# Nanobody contacts on an archaeal elongation factor-like protein

Target sequence: MEKTEVGKVFNYFAKIGVAAINLTGDLKAGNRIYVESSEPFEQTVESMQIEHETVREAKAGDGIGMKMAKPCHKGNRIYKIVE

Starting nanobody (VHH) sequence: EVQLQASGGGLVQAGGSLRLSCAASGRGAGGPATAWFRQAPGKEREFVTAIQWIGGSTSYTDSVKGRFTISRDNAKNTVYLEMNSLKPEDTAVYYCATSRGFIDEPSDWLRDATYWGQGTQVTVSS

Here is the predicted structure of the unmutated complex.
Amino acid sequence: MEKTEVGKVFNYFAKIGVAAINLTGDLKAGNRIYVESSEPFEQTVESMQIEHETVREAKAGDGIGMKMAKPCHKGNRIYKIVE
Amino acid sequence: EVQLQASGGGLVQAGGSLRLSCAASGRGAGGPATAWFRQAPGKEREFVTAIQWIGGSTSYTDSVKGRFTISRDNAKNTVYLEMNSLKPEDTAVYYCATSRGFIDEPSDWLRDATYWGQGTQVTVSS
């Protein structure tokens, strides 16, 4: 399984289960990601938010909000799983 | 593209107050982080304050803490800087900047900011 780092968690808001992520690579809805937290996990990108708007794709350099399947913390790396 | 319009500057006496506005327009306006910088004659542009969209966290340079307040009106895509107890040392052109990403450190803004506005002059007389 190949993976490429595409972001790093800037902050995590546990009450709503959302991570703020600074992207270093492109992401689209439907992509699979691997979250390198203390308890690493995979999930599908279902939606992303830029400011107030839900977007289906985001690019390197964007700060996004994303609902996370499990908790994460500032500094955790996000990888896109490449087939 | 994003255009930033800084406004609200002017001439005030020491101890006075001003409210600056940074209005964002264009595609992708506002960004997740906005900062104010200022530049006095003969000096480098220096960080004043910043606000992050998510969580609403704010930061301030030490010399303005307790006197300046940054806030954001999401409906208007506008960031405000309330300046109270102004001192002659606050005299400068004030610039706003936005970033598509979250920026933690003040020193990273000069490198990483995506858009910069034109400045607005603030002059504080003694």

The target was a translation elongation factor-like protein from Candidatus Micrarchaeota, possibly a single domain of it. Its site combined strand residues, including F10, F13, A20 to N22 and G61 to G65, with loop residues such as E51, H52 and K74. The nanobody's CDR3 lay against target F10, A20 to N22 and A60 to I64, and reached K74. CDR2 met the two phenylalanines, while target E51 and H52 faced parts of CDR1, CDR2 and the framework.

All structures and binding outcomes here were computed, and none was measured. Numbering is sequential along each chain, without an antibody scheme. Each variant was built on and compared with the reference, the best design up to that point.

## CDR1 and the CDR3 contact with the target's strands

The first variant combined G28T, R100D and F102I and was expected to be a much weaker binder. It could not be placed reliably on the target, so only the original contacts offered clues. Binder G28 had just grazed target E51, but R100 had formed a salt bridge with target D62, and F102 had rested against target F10, A20 to N22, G63 and I64. An aspartate facing D62 could turn attraction into repulsion, and isoleucine would cover less surface.

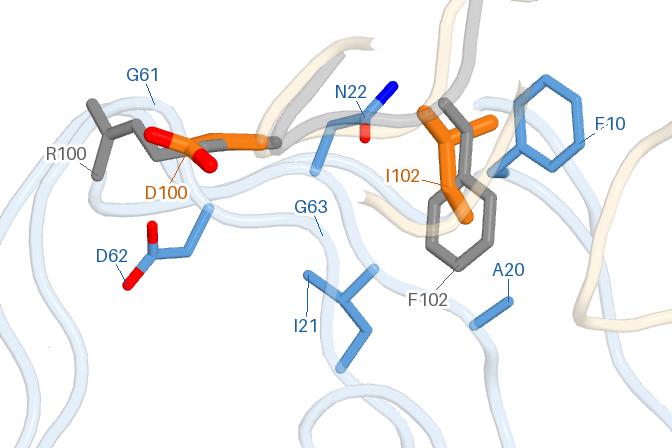
F102I and R100D laid onto the earlier pose near target F10, N22 and D62, with old side chains gray, new ones orange and target residues blue. Only one of the repeated predictions is pictured each time, with dashes for its possible hydrogen bonds; some don't hold up in repeat predictions, and the text doesn't count them.

With A29Y, R100L and F102V, predicted binding was also far weaker, and the placement uncertain. Binder A29 had been marginal to target E51. Leucine could not pair with target D62 and valine was much smaller than the ring it replaced, suggesting that hydrophobicity alone was insufficient here.

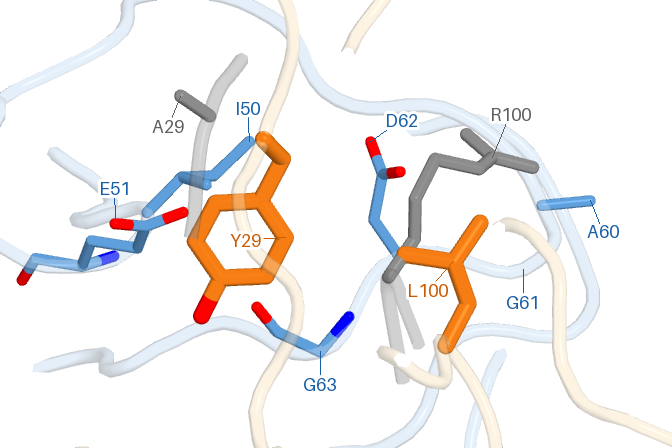
A29Y and R100L laid onto the earlier pose near target E51, G61 and D62.

G30R, G31S and F102N gave an expected binder much weaker than the reference, with no dependable bound structure. Binder G30 had skimmed target E51, and the G31 backbone had hydrogen-bonded to it. Although R100 remained, a small polar amide probably made a poor substitute for F102 on a largely nonpolar patch.

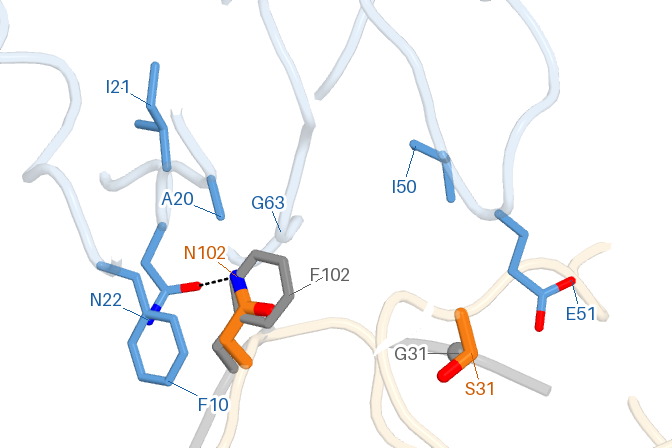
F102N and G31S near target F10, A20, N22 and E51.

The variant carrying G30N, P32F and G101E was predicted to bind far more weakly. Its position on the target was unresolved. Binder G30 and P32 had made only glancing contacts, whereas G101 had shared a backbone hydrogen bond with target G61. Glutamate might have crowded that close approach or repelled target D62, though the CDR1 mutations could also have mattered.

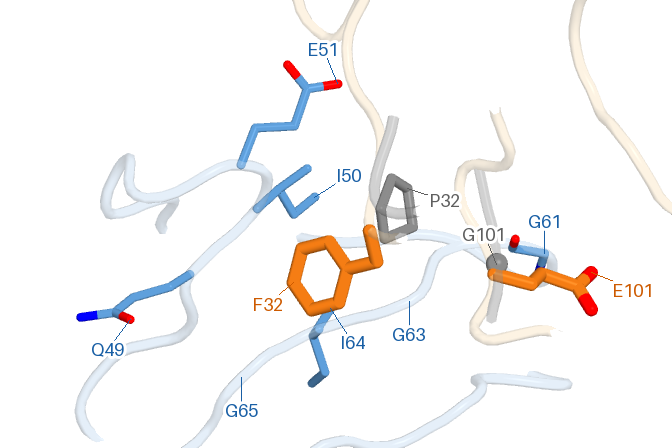
P32F and G101E near target E51, G61 and G63.

## Around target F10 and K74

D104M alone was expected to make a weaker binder. In CDR3, D104 had touched target F10 and formed a salt bridge with target K74. Methionine lay against both but had no charge, so its added contact apparently did not repay the lost ion pair.

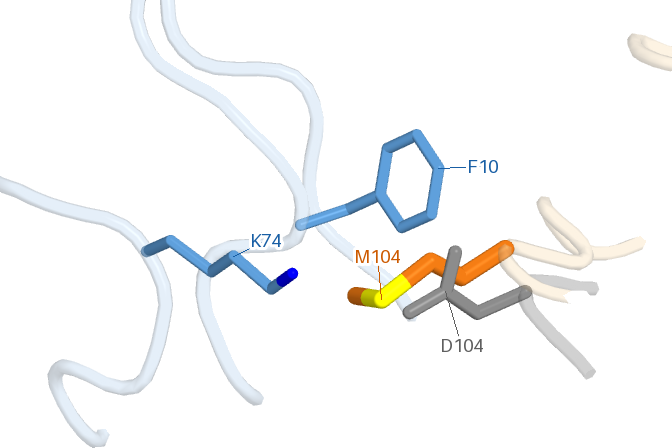
D104M beside target F10 and K74.

For D104F, the prediction was a much weaker binder, and no trustworthy complex emerged. Phenylalanine likewise could not pair with target K74, and its rigid ring may have been harder to accommodate than methionine.

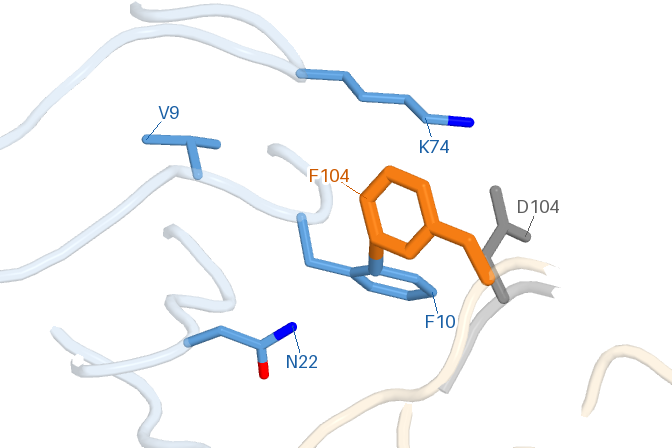
D104F near target V9, F10, N22 and K74.

Q52I, in CDR2, was expected to give a stronger binder and became the reference. Both residues lay against target F10, but isoleucine offered that ring a wholly nonpolar surface, a plausible reason for the gain. Binder P32 also settled against target G63.

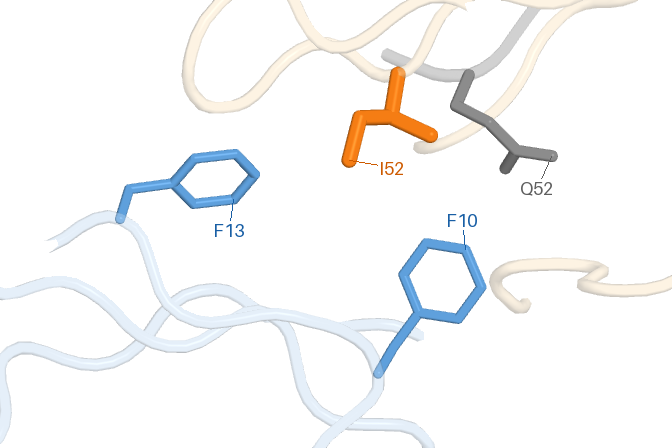
Q52I near target F10 and F13.

## CDR3 along target G61 to G63

R100I, F102I and I103F together were predicted to weaken binding greatly, and left the docking uncertain. The variant gave up the charge facing target D62 and the broad contact of binder F102. A ring at 103, where isoleucine had only brushed target F10, evidently did not compensate.

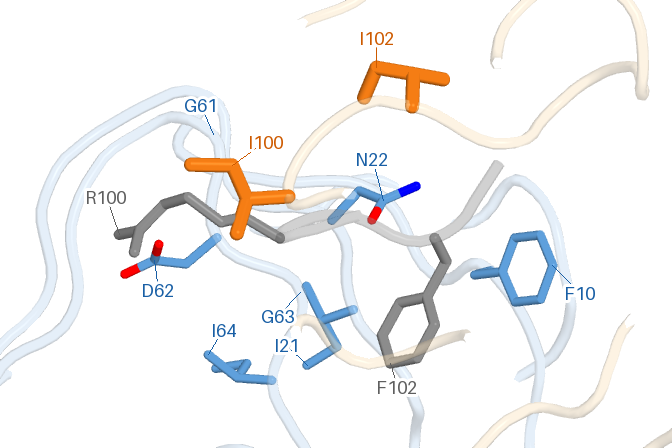
F102I and R100I laid onto the earlier pose near target F10, N22, D62 and G63.

A much weaker binder was also expected from G55I, R100V and G101Q. Binder I55 gained contact with target F13, and Q101 stayed as loosely engaged as glycine had become in this reference. V100 kept the backbone hydrogen bond to target G63 but lost the salt bridge to D62. Binder G31 and R72 also lost their bonds to target E51, so the disturbance extended beyond CDR3.

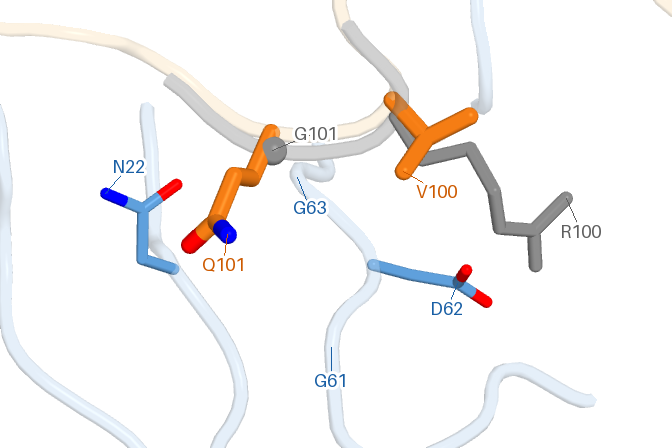
R100V and G101Q near target N22, G61, D62 and G63.

## CDR2 between target F13 and the E51 loop

The combination of G31S, W53Y and D104E was expected to be a stronger binder, and all three were carried forward. Binder S31 preserved the backbone hydrogen bond to target E51, and E104 preserved the F10 contact and K74 salt bridge. Tryptophan at 53 had spanned target Q49 to H52, whereas tyrosine met only E51, and binder I54 lost contact with target A20. These contacts did not explain the gain, and no mutation could be credited alone.

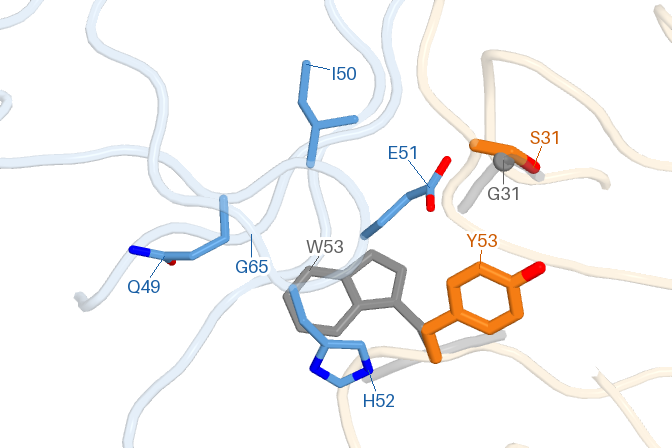
W53Y and G31S near target Q49, I50, E51 and H52.

I54F yielded a weaker predicted binder. Isoleucine had rested on target F13 and V18. The ring kept F13, left V18 and reached target Q49, E51, I64 and G65, while binder Y53 gained target H52. Wider contact was thus no advantage, perhaps because the ring extended into more polar surroundings.

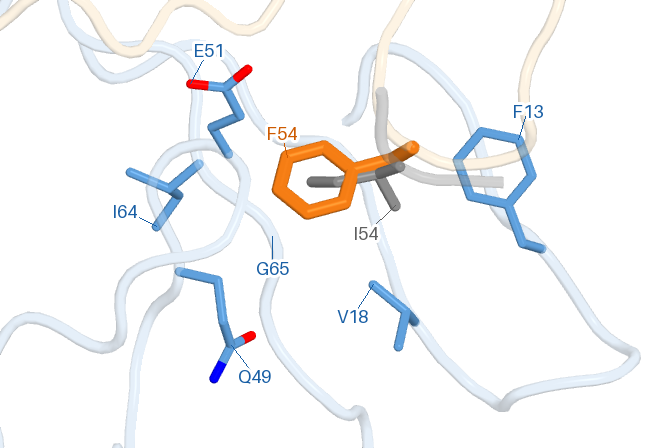
I54F among target F13, V18, Q49, E51, I64 and G65.

Y53L, G55Y and S57R were expected to produce a far weaker binder. Binder L53 traded contact with target E51 for a backbone hydrogen bond to H52, and R57 only grazed target N11, where serine had grazed F13. Y55 reached target F13 while binder I54 lost it, suggesting that bulk at 55 displaced its neighbour. Framework N74 also stopped resting on target H52.

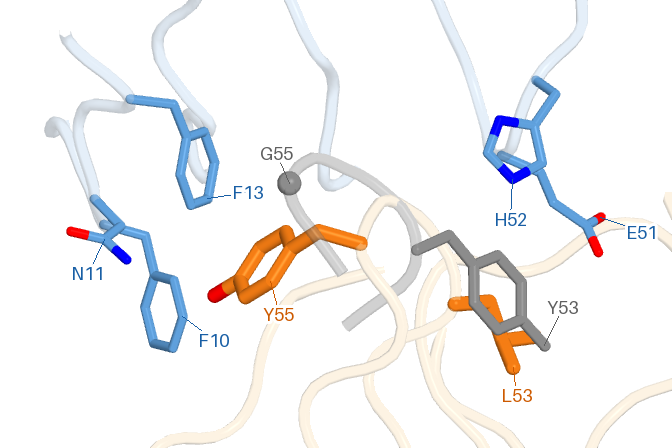
G55Y and Y53L near target F10, F13, E51 and H52.

With I52P, G55L and G101W, the expected binder was much weaker, and it sat differently on the target. Proline gave up the contact with target F10. Binder L55 met target F10 and F13, and W101 met N22, T24 and G61, but binder I54 left target F13 and binder N74 left H52. The larger side chains seemed to gain contacts at the expense of the existing fit.

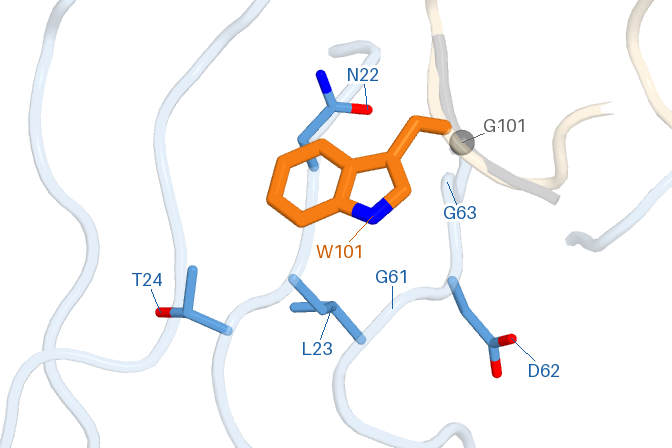
G101W near target N22, T24, G61 and D62.

## Side chains across the three CDRs

Predicted binding fell sharply with Y53F, S57R and R100E, and the complex could not be modelled with confidence. Position 53 lost only a hydroxyl near target E51, and binder S57 had been peripheral. The charge reversal opposite target D62 was the likeliest cause, although it was not isolated.

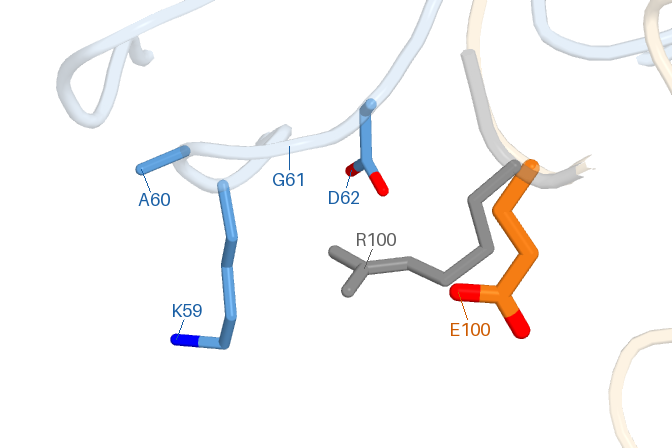
R100E laid onto the earlier pose near target K59, A60, G61 and D62.

S99T was expected to bind about as well as the reference and was not kept. Neither side chain at this CDR3 position made lasting contact with the target, consistent with an extra methyl group mattering little.

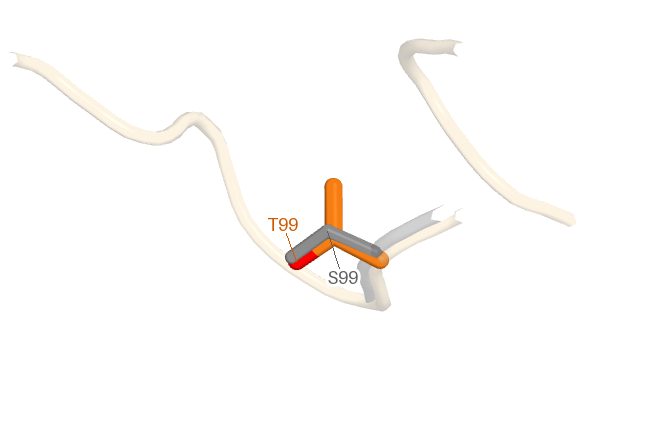
S99T, with no target residue close enough to be drawn.

S31T resulted in a weaker expected binder. Threonine still hydrogen-bonded to target E51, but no longer through its backbone, and binder I54 regained target A20. The branched side chain may have disturbed a CDR1 geometry open to glycine and serine.

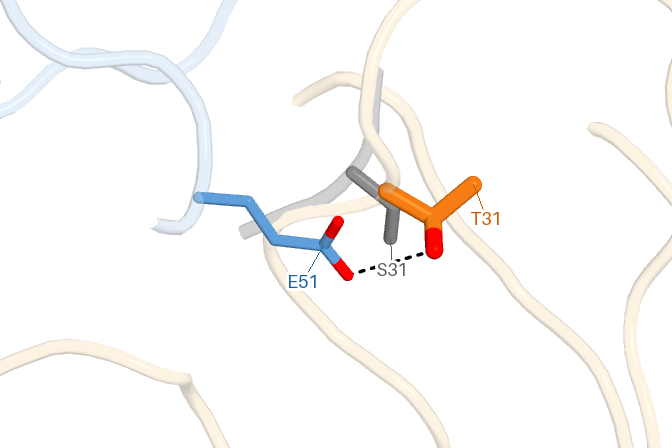
S31T beside target E51.

T34S, G55A and E105N made a stronger predicted binder and formed the new reference. Binder positions 34 and 105 had no persistent target contact before or after. Alanine at 55 lay against target F13, which glycine had only skimmed. A methyl group filling a small gap was a plausible explanation, but indirect effects of the other mutations remained possible.

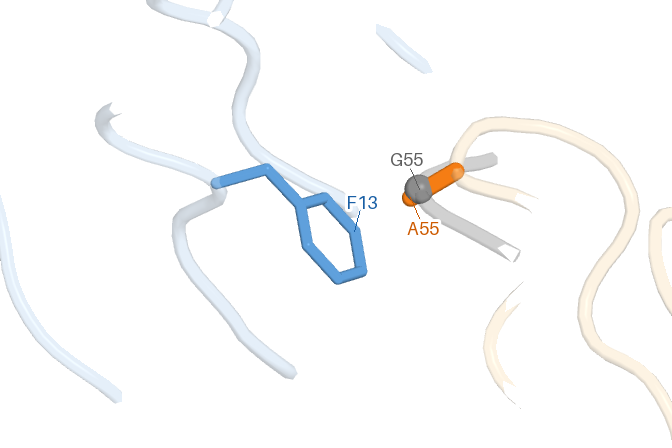
G55A beside target F13.

The variant with S31D, A55S and S57Y was expected to be a much weaker binder. Binder D31 lost the backbone hydrogen bond to target E51 and brought a like charge near it. S55 still touched target F13, though with a more polar group. New contacts from binder Y57 to target F13 and from E104 to K74 apparently did not offset these changes.

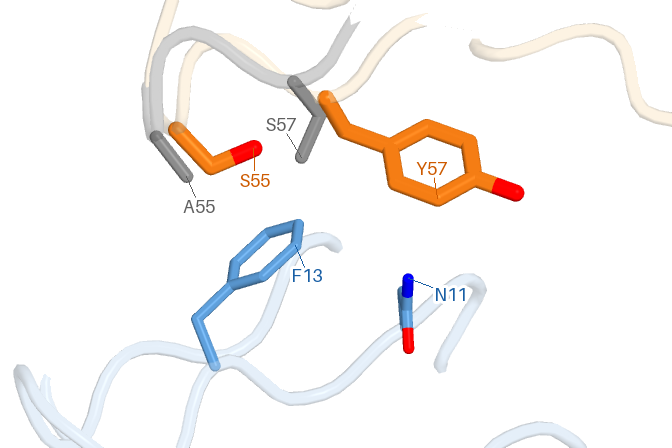
A55S and S57Y near target N11 and F13.

## The resulting interface

The best design carried G31S, T34S, Q52I, W53Y, G55A, D104E and E105N. It was expected to be a much stronger binder than the starting nanobody, and its interface was modelled with confidence.

Final sequence: EVQLQASGGGLVQAGGSLRLSCAASGRGAGSPASAWFRQAPGKEREFVTAIIYIAGSTSYTDSVKGRFTISRDNAKNTVYLEMNSLKPEDTAVYYCATSRGFIENPSDWLRDATYWGQGTQVTVSS

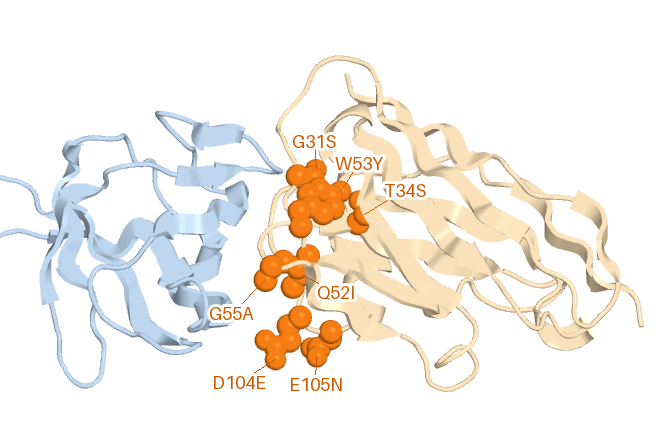
The whole final complex, with the target pale blue, the binder pale orange and side chains that differ from the start as orange spheres.

In CDR3, the predictions favored arginine at 100 against target D62, glycine at 101 and phenylalanine at 102 over target F10 and A20 to N22. Every variant that replaced one of these fared far worse, though always with other mutations present. Single mutations supported an acid at 104, opposite target K74, over a hydrophobic residue.

Target F10 and F13 were best served by compact nonpolar side chains: isoleucine at 52 and 54 and, less certainly, alanine at 55. Around target E51, the favored arrangement was a small residue at 31 bonding through its backbone, an aromatic at 53 and a salt bridge from framework R72, with binder N74 against target H52. The predictions argued against acids facing target D62 or E51, threonine at 31, and extra bulk at 54, 55 or 101, even where it added contact.